An arginine projects from a β-strand of BsmA, the biofilm peroxide resistance protein of Enterobacterales, placing a positive charge on a sheet rich in small polar and hydrophobic side chains. That sheet, together with neighbouring helical residues, forms the site for the antibody Fv variants compared here. All structures and effects on binding described below are computed, and none has been measured.

Target sequence: MLRALPAVTFSLSVTACGMLSDAPLPPPTEQAQLIGYAQTTTLKKIGTVSVTVSGGPDDADRAIQRQADEKGARYYTIVMKSEKTTLPGTWFSRAVLYR

Starting Fv: VH: EVQLVESGGGLVQPGRSLRLSCTASGFTFSSYDFDWVRQAPGKGLEWVAEILYQSLVVHTEYAESVKGRFTISRDDSKSIVYLQMNSLRTEDTALYYCTRENNLDLGDEDSYYMDVWGKGTTVTVSS VL: DIQMTQSPSSVSASVGDRVTITCRASQSVGTDLNWYQQKPGKAPKLLIYKASTLQSGVPSRFSGSGSGTDFTLTISSLQPEDFASYFCQQSELWPYTFGGGTKVEME

Computed backbone of the complex, before any changes:
């Protein structure tokens, strides 16, 4: 039960409007964190990253995580992840980065 | 031949609106990001806006100087990028370039660069 | 915003000269730094991306180097067609930003 999210100090902000932003952002960590699109509405976009890797979708996920960390993002969303139809075993993924 | 052709520029008064179009040909439009970059007369280059290729959600971003006034959009069925410019100011006077943004995917390294440029369309905002 | 400072703002040179242009970022951009050439009355043209990779069709007399905050474009032996303006641009973070440009002109 240690994965229960702590009370978010900024919970008053978006939830007061009754919008779909009622899920709190996870507290910041040393790494960039994958979040849902609905959680991004109050965050500042700082850029994008994309990767094309051999292997599986988990290899693409790990590569996105490294790029998000290198660019100093606090949060990111995966906006595309797919295997290249013409090149089996090659995965493309793209994320938008937030602060 | 890979080509971007801008249109819709002109002379307008401050406070008015203008829509630029960028028609793309010779490549798979839906696989690329697009940017608008402007150049005031005798000045350097200023990035204006970006639109990502479509996925789950359309993503756009803007230079602070145009945020809230300009809207970038794309119509993938027509291979056209638009820049809707509202509340124009004299400072918006520039040659506006449409650019195709490429990404080099070498494993976990990426880069973004504008590998195709149109000739530009001139916007002049003056009384 | 990441500010890009180019120097010099202009350089007078002769055909055959080695020309060096520098670009400094206000914070690290890793290797996410591109170089563009613009001839008078023409659109910019990509020369170098990812700090040091030549775009297809660009002559080998152009080279780029650097990482982090300091970058260099070098033309090893200036040719008549190289008299133009050169711009660096970072693509690490939004907003993308350009250097102020360097005009290379005939001495």
């Amino acid at each position: 039960m240690l994965r229960a999210l702590p009370a978010v100090t900024f919970s008053l902000s978006v939830t007061a409007c009754g919008m779909l932003s009622d899920a709190p952002l996870p507290p910041p960590t040393e790494q960039a964190q994958l979040i849902g699109y609905a959680q991004t509405t109050t965050l500042k976009k700082i850029g994008t990253v994309s990767v094309t890797v051999s292997g599986g979708p988990d290899d693409a996920d790990r590569a996105i995580q490294r790029q998000a960390d290198e660019k100093g993002a606090r949060y990111y969303t995966i906006v595309m992840k797919s295997e290249k139809t013409t090149l089996p075993g090659t995965w493309f993924s793209r994320a938008v980065l937030y602060r | 031949e890979v080509q971007l052709v801008e249109s819709g520029g002109g002379l307008v008064q401050p406070g008015r609106s203008l829509r630029l179009s960028c028609t793309a040909s010779g490549f798979t439009f839906s696989s690329y990001d697009f940017d608008w970059v402007r150049q005031a007369p005798g000045k350097g280059l200023e990035w204006v806006a970006e639109i990502l290729y479509q996925s789950l959600v359309v993503h756009t971003e803007y230079a602070e100087s145009v945020k809230g006034r300009f809207t970038i959009s794309r119509d993938d069925s027509k291979s056209i990028v638009y820049l809707q410019m509202n509340s124009l100011r004299t400072e918006d006077t520039a040659l506006y370039y449409c650019t195709r943004e490429n990404n080099l995917d070498l494993g976990d390294e990426d880069s973004y660069y504008m590998d195709v440029w149109g000739k530009g369309t001139t916007v002049t905002v003056s009384s | 915003d990441i500010q890009m400072t180019q120097s010099p703002s202009s350089v007078s040179a002769s055909v055959g000269d080695r020309v060096t242009i520098t670009c400094r970022a206000s914070q690290s951009v890793g290797t996410d730094l591109n170089w563009y050439q613009q001839k008078p009355g023409k659109a910019p043209k990509l020369l170098i991306y990812k700090a040091s990779t030549l775009q297809s069709g660009v002559p080998s007399r152009f080279s780029g180097s650097g990482s982090g905050t300091d970058f260099t474009l070098t033309i090893s032996s200036l040719q008549p067609e190289d008299f133009a303006s050169y711009f660096c641009q970072q693509s690490e973070l939004w907003p993308y930003t350009f250097g102020g440009g360097t005009k290379v002109e005939m001495e």

Antibody residues carry the prefix HC or LC for the heavy or light chain and are numbered sequentially along each; residues without a prefix belong to BsmA. In the starting model the arginine, R94, pairs with HC D33. CDR-H2 lies across Y37, T48, V79 and M80, CDR-H3 follows the strand from T48 to T52 and reaches the helix at R66, and CDR-L3 covers K45 to T48 as well as K71. Each step is compared with the baseline, the best design up to that point.

Step 1, HC F34→M + LC E92→D, comes out far ahead in the prediction and becomes the baseline. In CDR-L3, the glutamate rests against K71, whereas the shorter aspartate forms a salt bridge with it and keeps the backbone hydrogen bond. LC D32 also pairs with K71, so better charge matching around this helical lysine is a plausible source of the gain. Neither residue at HC 34 touches the target steadily, although an indirect contribution cannot be excluded.

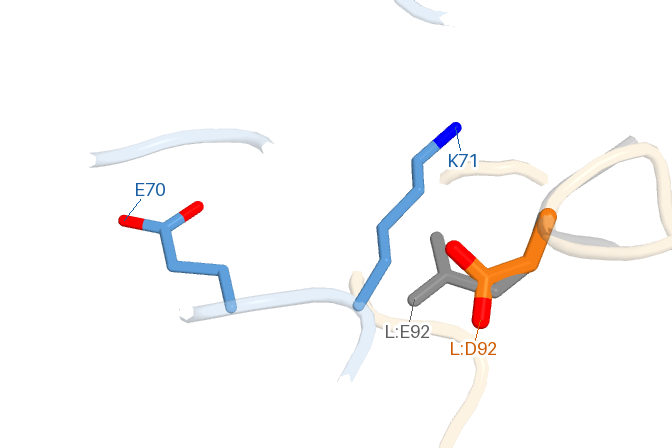
LC E92→D beside E70 and K71, with the old side chain in gray, the new one in orange and target residues in blue. In every panel, a dashed line is a polar contact in that particular model; a bond that most other predictions lack is treated as absent in the text.

Step 2 introduces HC D110→T + LC W94→D, which is expected to hurt greatly. HC T110 preserves the hydrogen bond to the S50 backbone. LC D94 keeps the main-chain bond to I46 and gains a salt bridge to K45, but packs only against I46, where the tryptophan spans K45 to T48. The ion pair probably cannot make up for the lost ring surface.

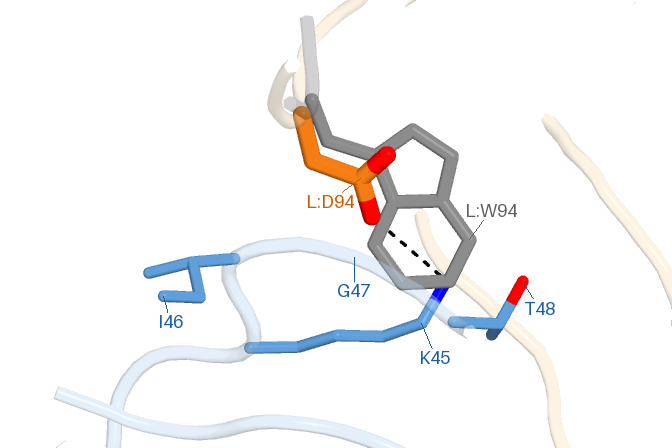
LC W94→D against K45, I46, G47 and T48.

With HC V57→H + HC D105→I, step 3 comes out ahead in the prediction, and both mutations are carried forward. The histidine lies against Y37, as the valine does. In CDR-H3, isoleucine exchanges the aspartate's hydrogen bond to T52 for packing on that residue, while still covering S50, V51 and F92. A nonpolar side chain may suit this patch because it costs less to bury than a carboxylate.

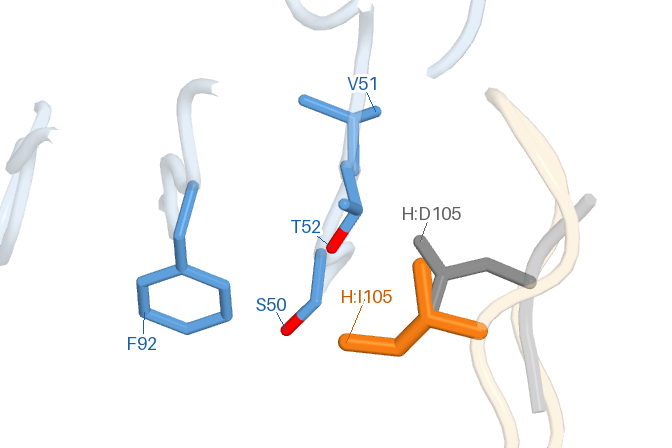
HC D105→I among S50, V51, T52 and F92.

HC D33→Y + HC G107→V, in step 4, falls far behind in the prediction. The variant has no reliable modelled placement, so only the old contacts can guide interpretation. Tyrosine removes the charge that pairs with R94, and valine adds a branched side chain where glycine bonds to T52, backbone to backbone. Either could be responsible.

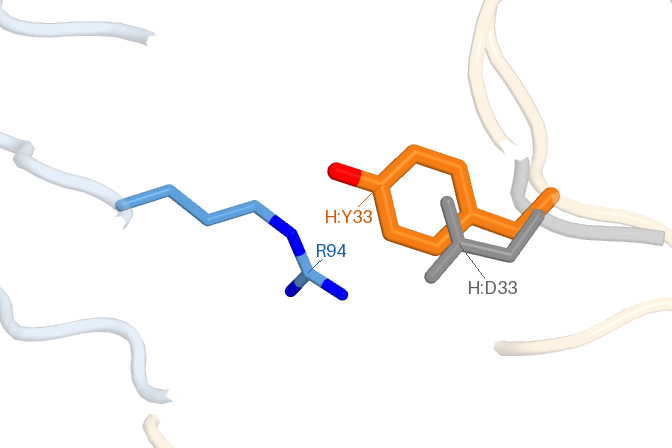
HC D33→Y shown with R94.

In step 5, HC D108→N + LC L93→E is expected to hurt. The asparagine retains a backbone hydrogen bond to Q67 but, being neutral, loses the salt bridge to R66. LC E93 stays on I46 and gives up the leucine's contact with K71 for a salt bridge to R99. That new pairing appears insufficient to offset the losses along the helix.

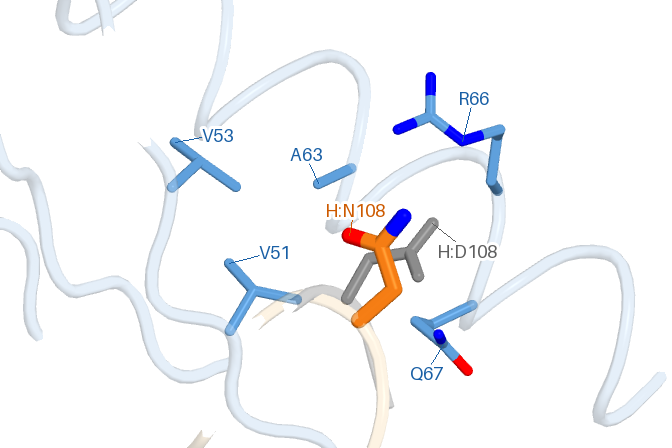
HC D108→N near A63, R66 and Q67.

Step 6, HC D110→N + LC D32→L, comes out about level in the prediction, and the baseline stands. Asparagine maintains the hydrogen bond to the S50 backbone, suggesting that HC 110 needs no charge for this role. LC L32 only grazes K71 in place of forming a salt bridge, a loss that may be tolerable because LC D92 still pairs with the lysine.

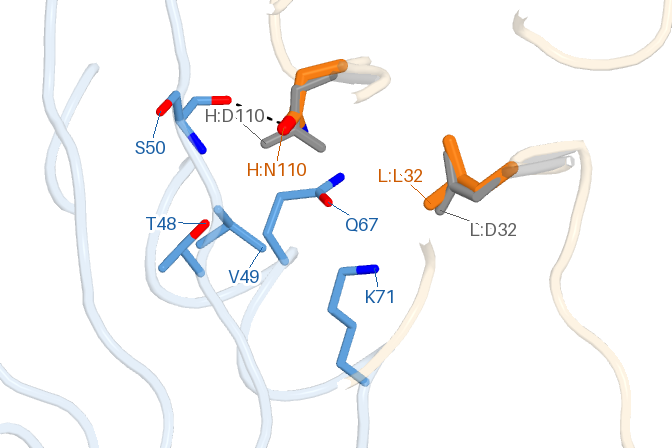
HC D110→N + LC D32→L with V49, S50, Q67 and K71.

A large predicted setback follows HC L52→Y + HC N103→R in step 7. The tyrosine keeps the leucine's packing on T48 and R94, adds V96 and hydrogen-bonds to T48, while the arginine loses the asparagine's faint touch on S50. These contacts do not explain the result. Crowding by the larger ring, or an extra positive charge facing a basic site, is only a possibility.

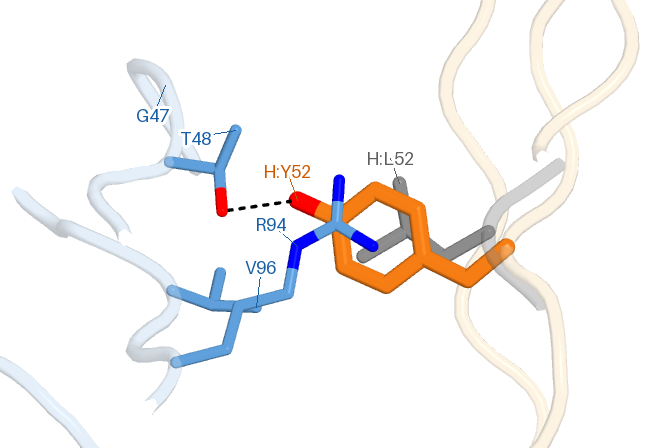
HC L52→Y beside G47, T48, R94 and V96.

Step 8 combines HC D33→G + LC D32→G and is expected to hurt severely, leaving no dependable model of the complex. The mutations remove carboxylates that pair with R94 and K71, respectively. Since LC D32 is replaced with little net effect in step 6, suspicion falls mainly on the loss of HC D33, although glycine could also loosen either loop.

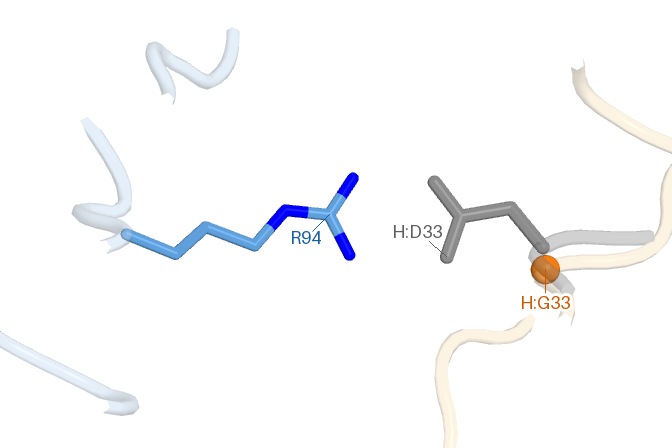
HC D33→G near R94, with the variant superimposed on the earlier design's pose.

The variant of step 9, HC D33→P + HC Y53→D, comes out far behind in the prediction. Proline makes no lasting target contact, and HC D53 takes over the salt bridge to R94 while abandoning the tyrosine's packing on M80. HC L52 also loses contact with R94. Supplying the charge from another position thus seems a poor substitute, at least with proline in CDR-H1 and the M80 contact gone.

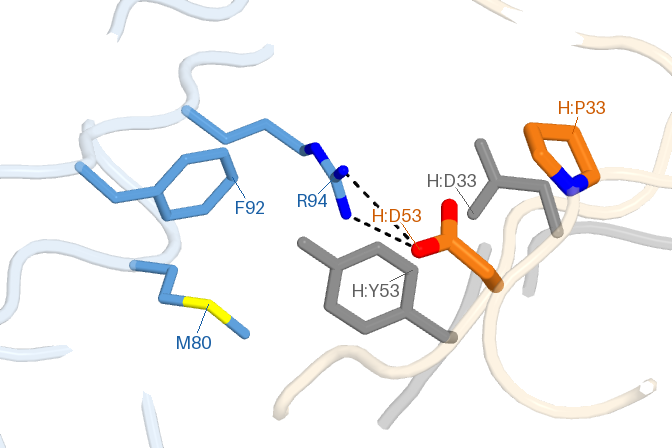
HC D33→P + HC Y53→D with M80, F92 and R94.

At step 10, HC H59→K + HC I105→S is expected to hurt substantially. The histidine ring sits against Y37, V79 and V96, whereas lysine instead hydrogen-bonds to T40 and Y98. Serine scarcely reaches T52 and leaves the rest of the isoleucine's patch uncovered. Both mutations give up nonpolar packing, and the new polar contacts, including a salt bridge from HC E50 to K45, apparently do not compensate.

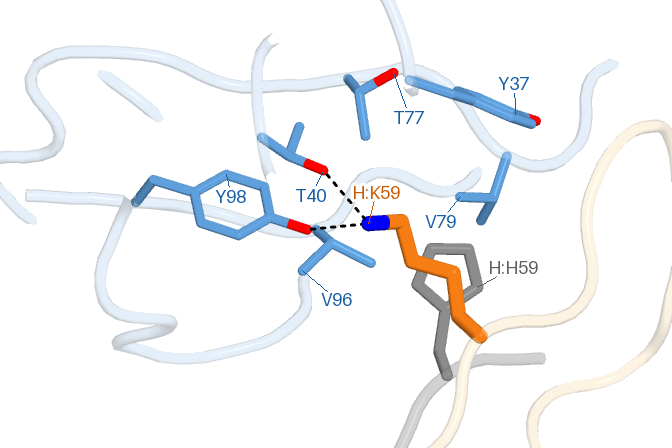
HC H59→K among Y37, T40, V79, V96 and Y98.

HC L52→D + HC Y112→F puts step 11 far behind in the prediction, with the antibody's position too uncertain for new contacts to be read. Aspartate replaces a leucine that lies on T48 and R94, and phenylalanine lacks the hydroxyl that bonds to S50. The cost of burying a charge and the loss of that bond are both plausible causes.

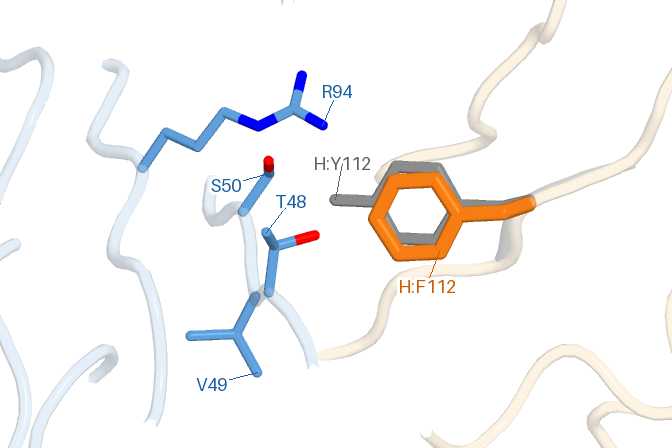
HC Y112→F beside T48, V49, S50 and R94.

Step 12 makes adjacent mutations in CDR-L3, LC L93→D + LC W94→L, and is expected to hurt badly. No trustworthy arrangement of the complex emerges. In the baseline, LC L93 touches I46 and K71, and LC W94 stretches along K45 to T48. An acid and a smaller aliphatic side chain presumably cover this strand less well.

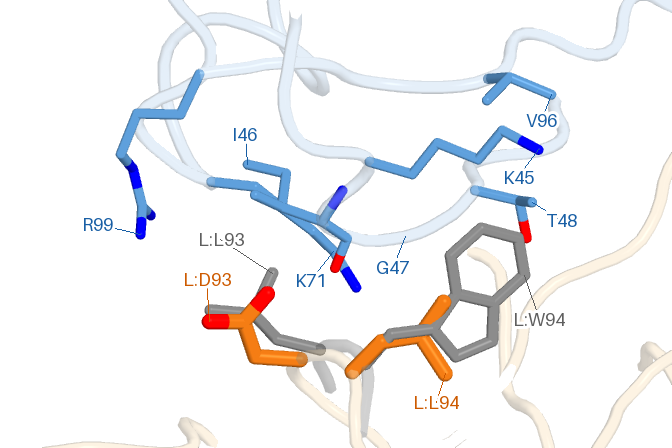
LC L93→D + LC W94→L with K45 to T48, K71 and R99, the variant overlaid on the earlier design's pose.

For step 13, HC H57→V + HC I105→K comes out behind in the prediction. The restored valine still contacts Y37, but lysine touches only F92, losing the isoleucine's hold on S50, V51 and T52. Reduced packing on the strand is the more visible explanation, though the reversion at HC 57 may contribute.

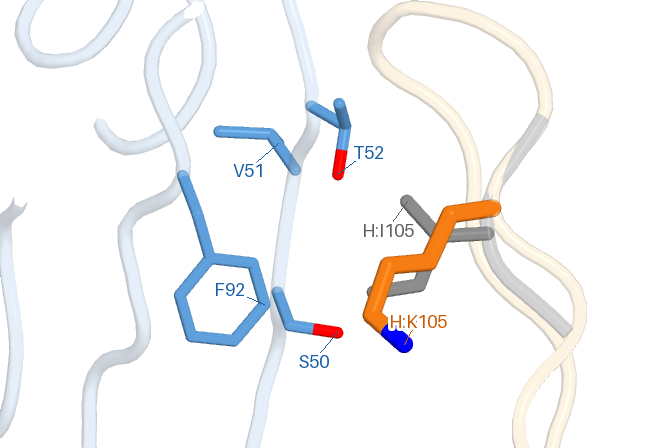
HC I105→K near S50, V51, T52 and F92.

HC Y53→I + HC Q54→W, in step 14, is expected to make little difference and is not retained. Isoleucine packs against M80 just as tyrosine does, so an aromatic ring seems unnecessary here. The tryptophan, like the glutamine before it, merely brushes M80, and its extra bulk finds little use.

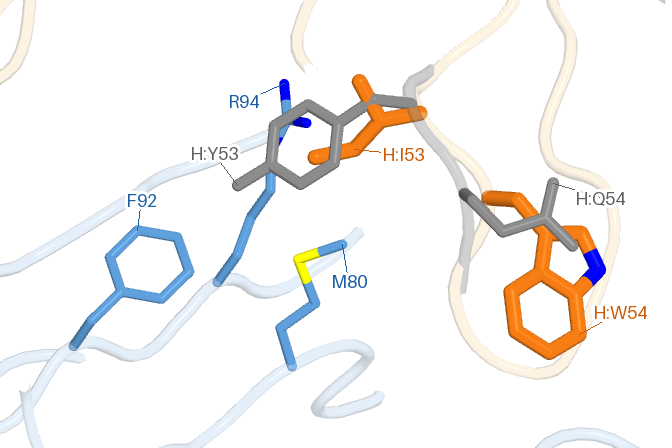
HC Y53→I + HC Q54→W beside M80, F92 and R94.

Step 15 brings HC N103→Q + HC I105→V, which is expected to help and becomes the baseline. The longer glutamine lightly approaches F92 and R94 as well as S50. Valine keeps the packing on S50, V51 and T52 but no longer reaches F92, implying that the strand is the more important partner for HC 105. These modest contact changes do not clearly account for the gain.

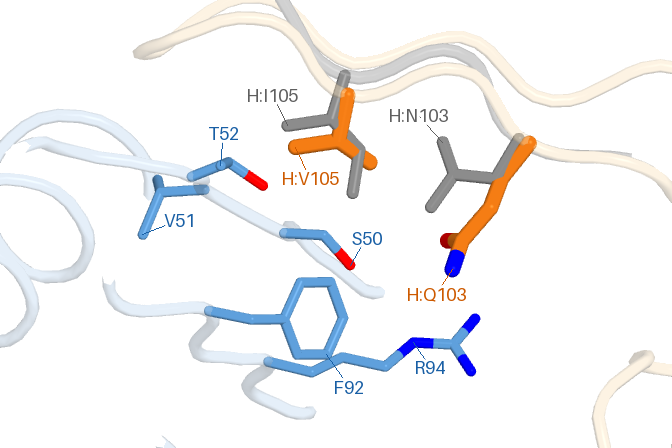
HC N103→Q + HC I105→V with S50, V51, T52, F92 and R94.

In step 16, HC G107→W + LC W94→Q lands far behind in the prediction. HC W107 preserves the main-chain bond to T52 and adds contact with V53. LC Q94 likewise keeps its main-chain bond to I46, but its packing shrinks to G47, and HC L52 comes away from T48 and R94. The LC tryptophan may therefore help to seat the neighbouring HC loop as well.

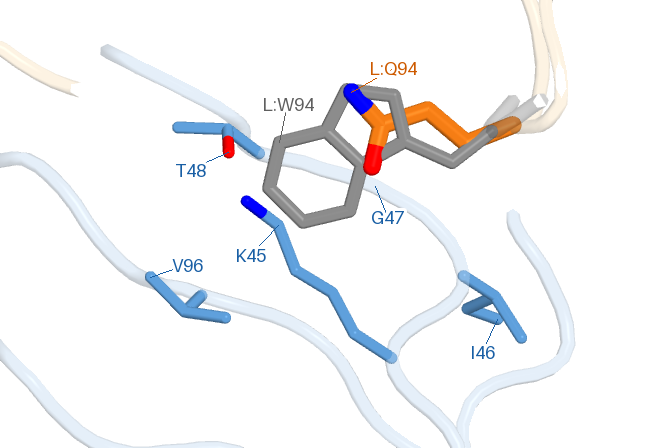
LC W94→Q against K45, I46, G47, T48 and V96.

The pair in step 17, HC Y53→R + LC W94→L, is expected to hurt greatly. Arginine leaves M80 and sits close to K84, where like charges should repel. Leucine packs only on T48, and its main-chain hydrogen bond moves from I46 to T48, suggesting that the loop slips along the strand. Both changes look unfavourable, and their shares cannot be separated.

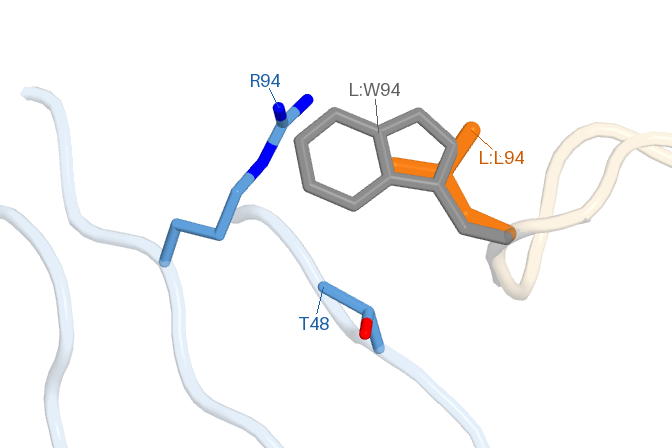
LC W94→L with T48 and R94, the old binder superimposed on the new pose.

Step 18, HC V105→G + HC D108→R, comes out far behind in the prediction. Glycine has no side chain to lay on S50, V51 and T52, and retains only a marginal contact with T52. Arginine touches A63 and makes a backbone hydrogen bond to Q67, but puts a positive charge beside R66 in place of a salt bridge. Lost packing and repulsion probably act together.

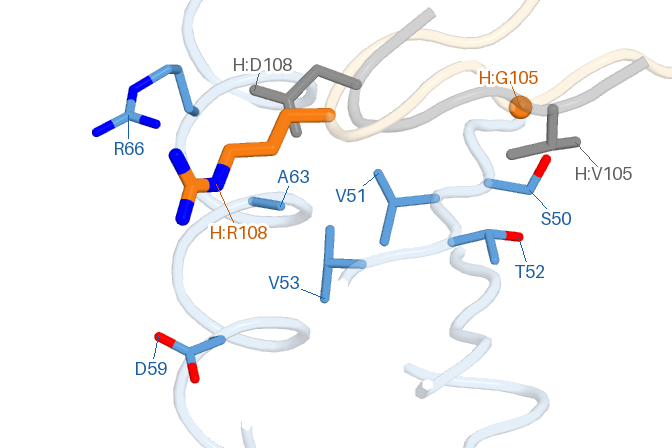
HC V105→G + HC D108→R among S50, V51, T52, A63 and R66.

The best design overall is that of step 15, which differs from the start by HC F34→M + HC V57→H + HC N103→Q + HC D105→V + LC E92→D. It comes out far ahead of the starting Fv in the prediction, and its interface is modelled with confidence.

Final Fv: VH: EVQLVESGGGLVQPGRSLRLSCTASGFTFSSYDMDWVRQAPGKGLEWVAEILYQSLHVHTEYAESVKGRFTISRDDSKSIVYLQMNSLRTEDTALYYCTRENQLVLGDEDSYYMDVWGKGTTVTVSS VL: DIQMTQSPSSVSASVGDRVTITCRASQSVGTDLNWYQQKPGKAPKLLIYKASTLQSGVPSRFSGSGSGTDFTLTISSLQPEDFASYFCQQSDLWPYTFGGGTKVEME

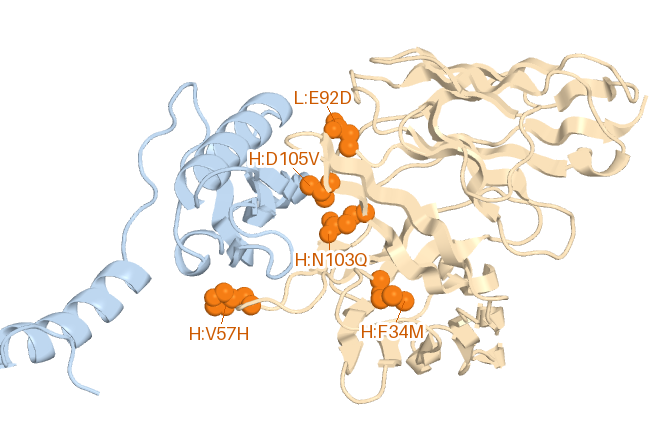
The whole final complex, with BsmA in pale blue, the Fv in pale orange and side chains that differ from the start as orange spheres.

Because the mutations come in pairs, the preferences of individual positions remain inferences. The predictions favour a binder that meets the basic residues of BsmA with well-placed acids: HC D33 at R94, HC D108 at R66 and LC D92 at K71. Across the sheet they favour close packing, with tryptophan at LC 94 along K45 to T48, leucines at LC 93 on I46 and at HC 52 on T48 and R94, a histidine ring at HC 59 against Y37, V79 and V96, and a β-branched hydrophobic residue at HC 105 over S50 to T52. Hydrogen bonds from LC W94, HC G107, HC D110 and HC Y112 align the loops with the strand.

There appears to be some freedom at HC 54, HC 110 and LC 32, and HC 53 accepts either tyrosine or isoleucine against M80. The predictions disfavour removing the acid at HC 33 or HC 108, placing positive charge near R66 or K84, shrinking LC W94, and trading broad packing for an isolated salt bridge or hydrogen bond.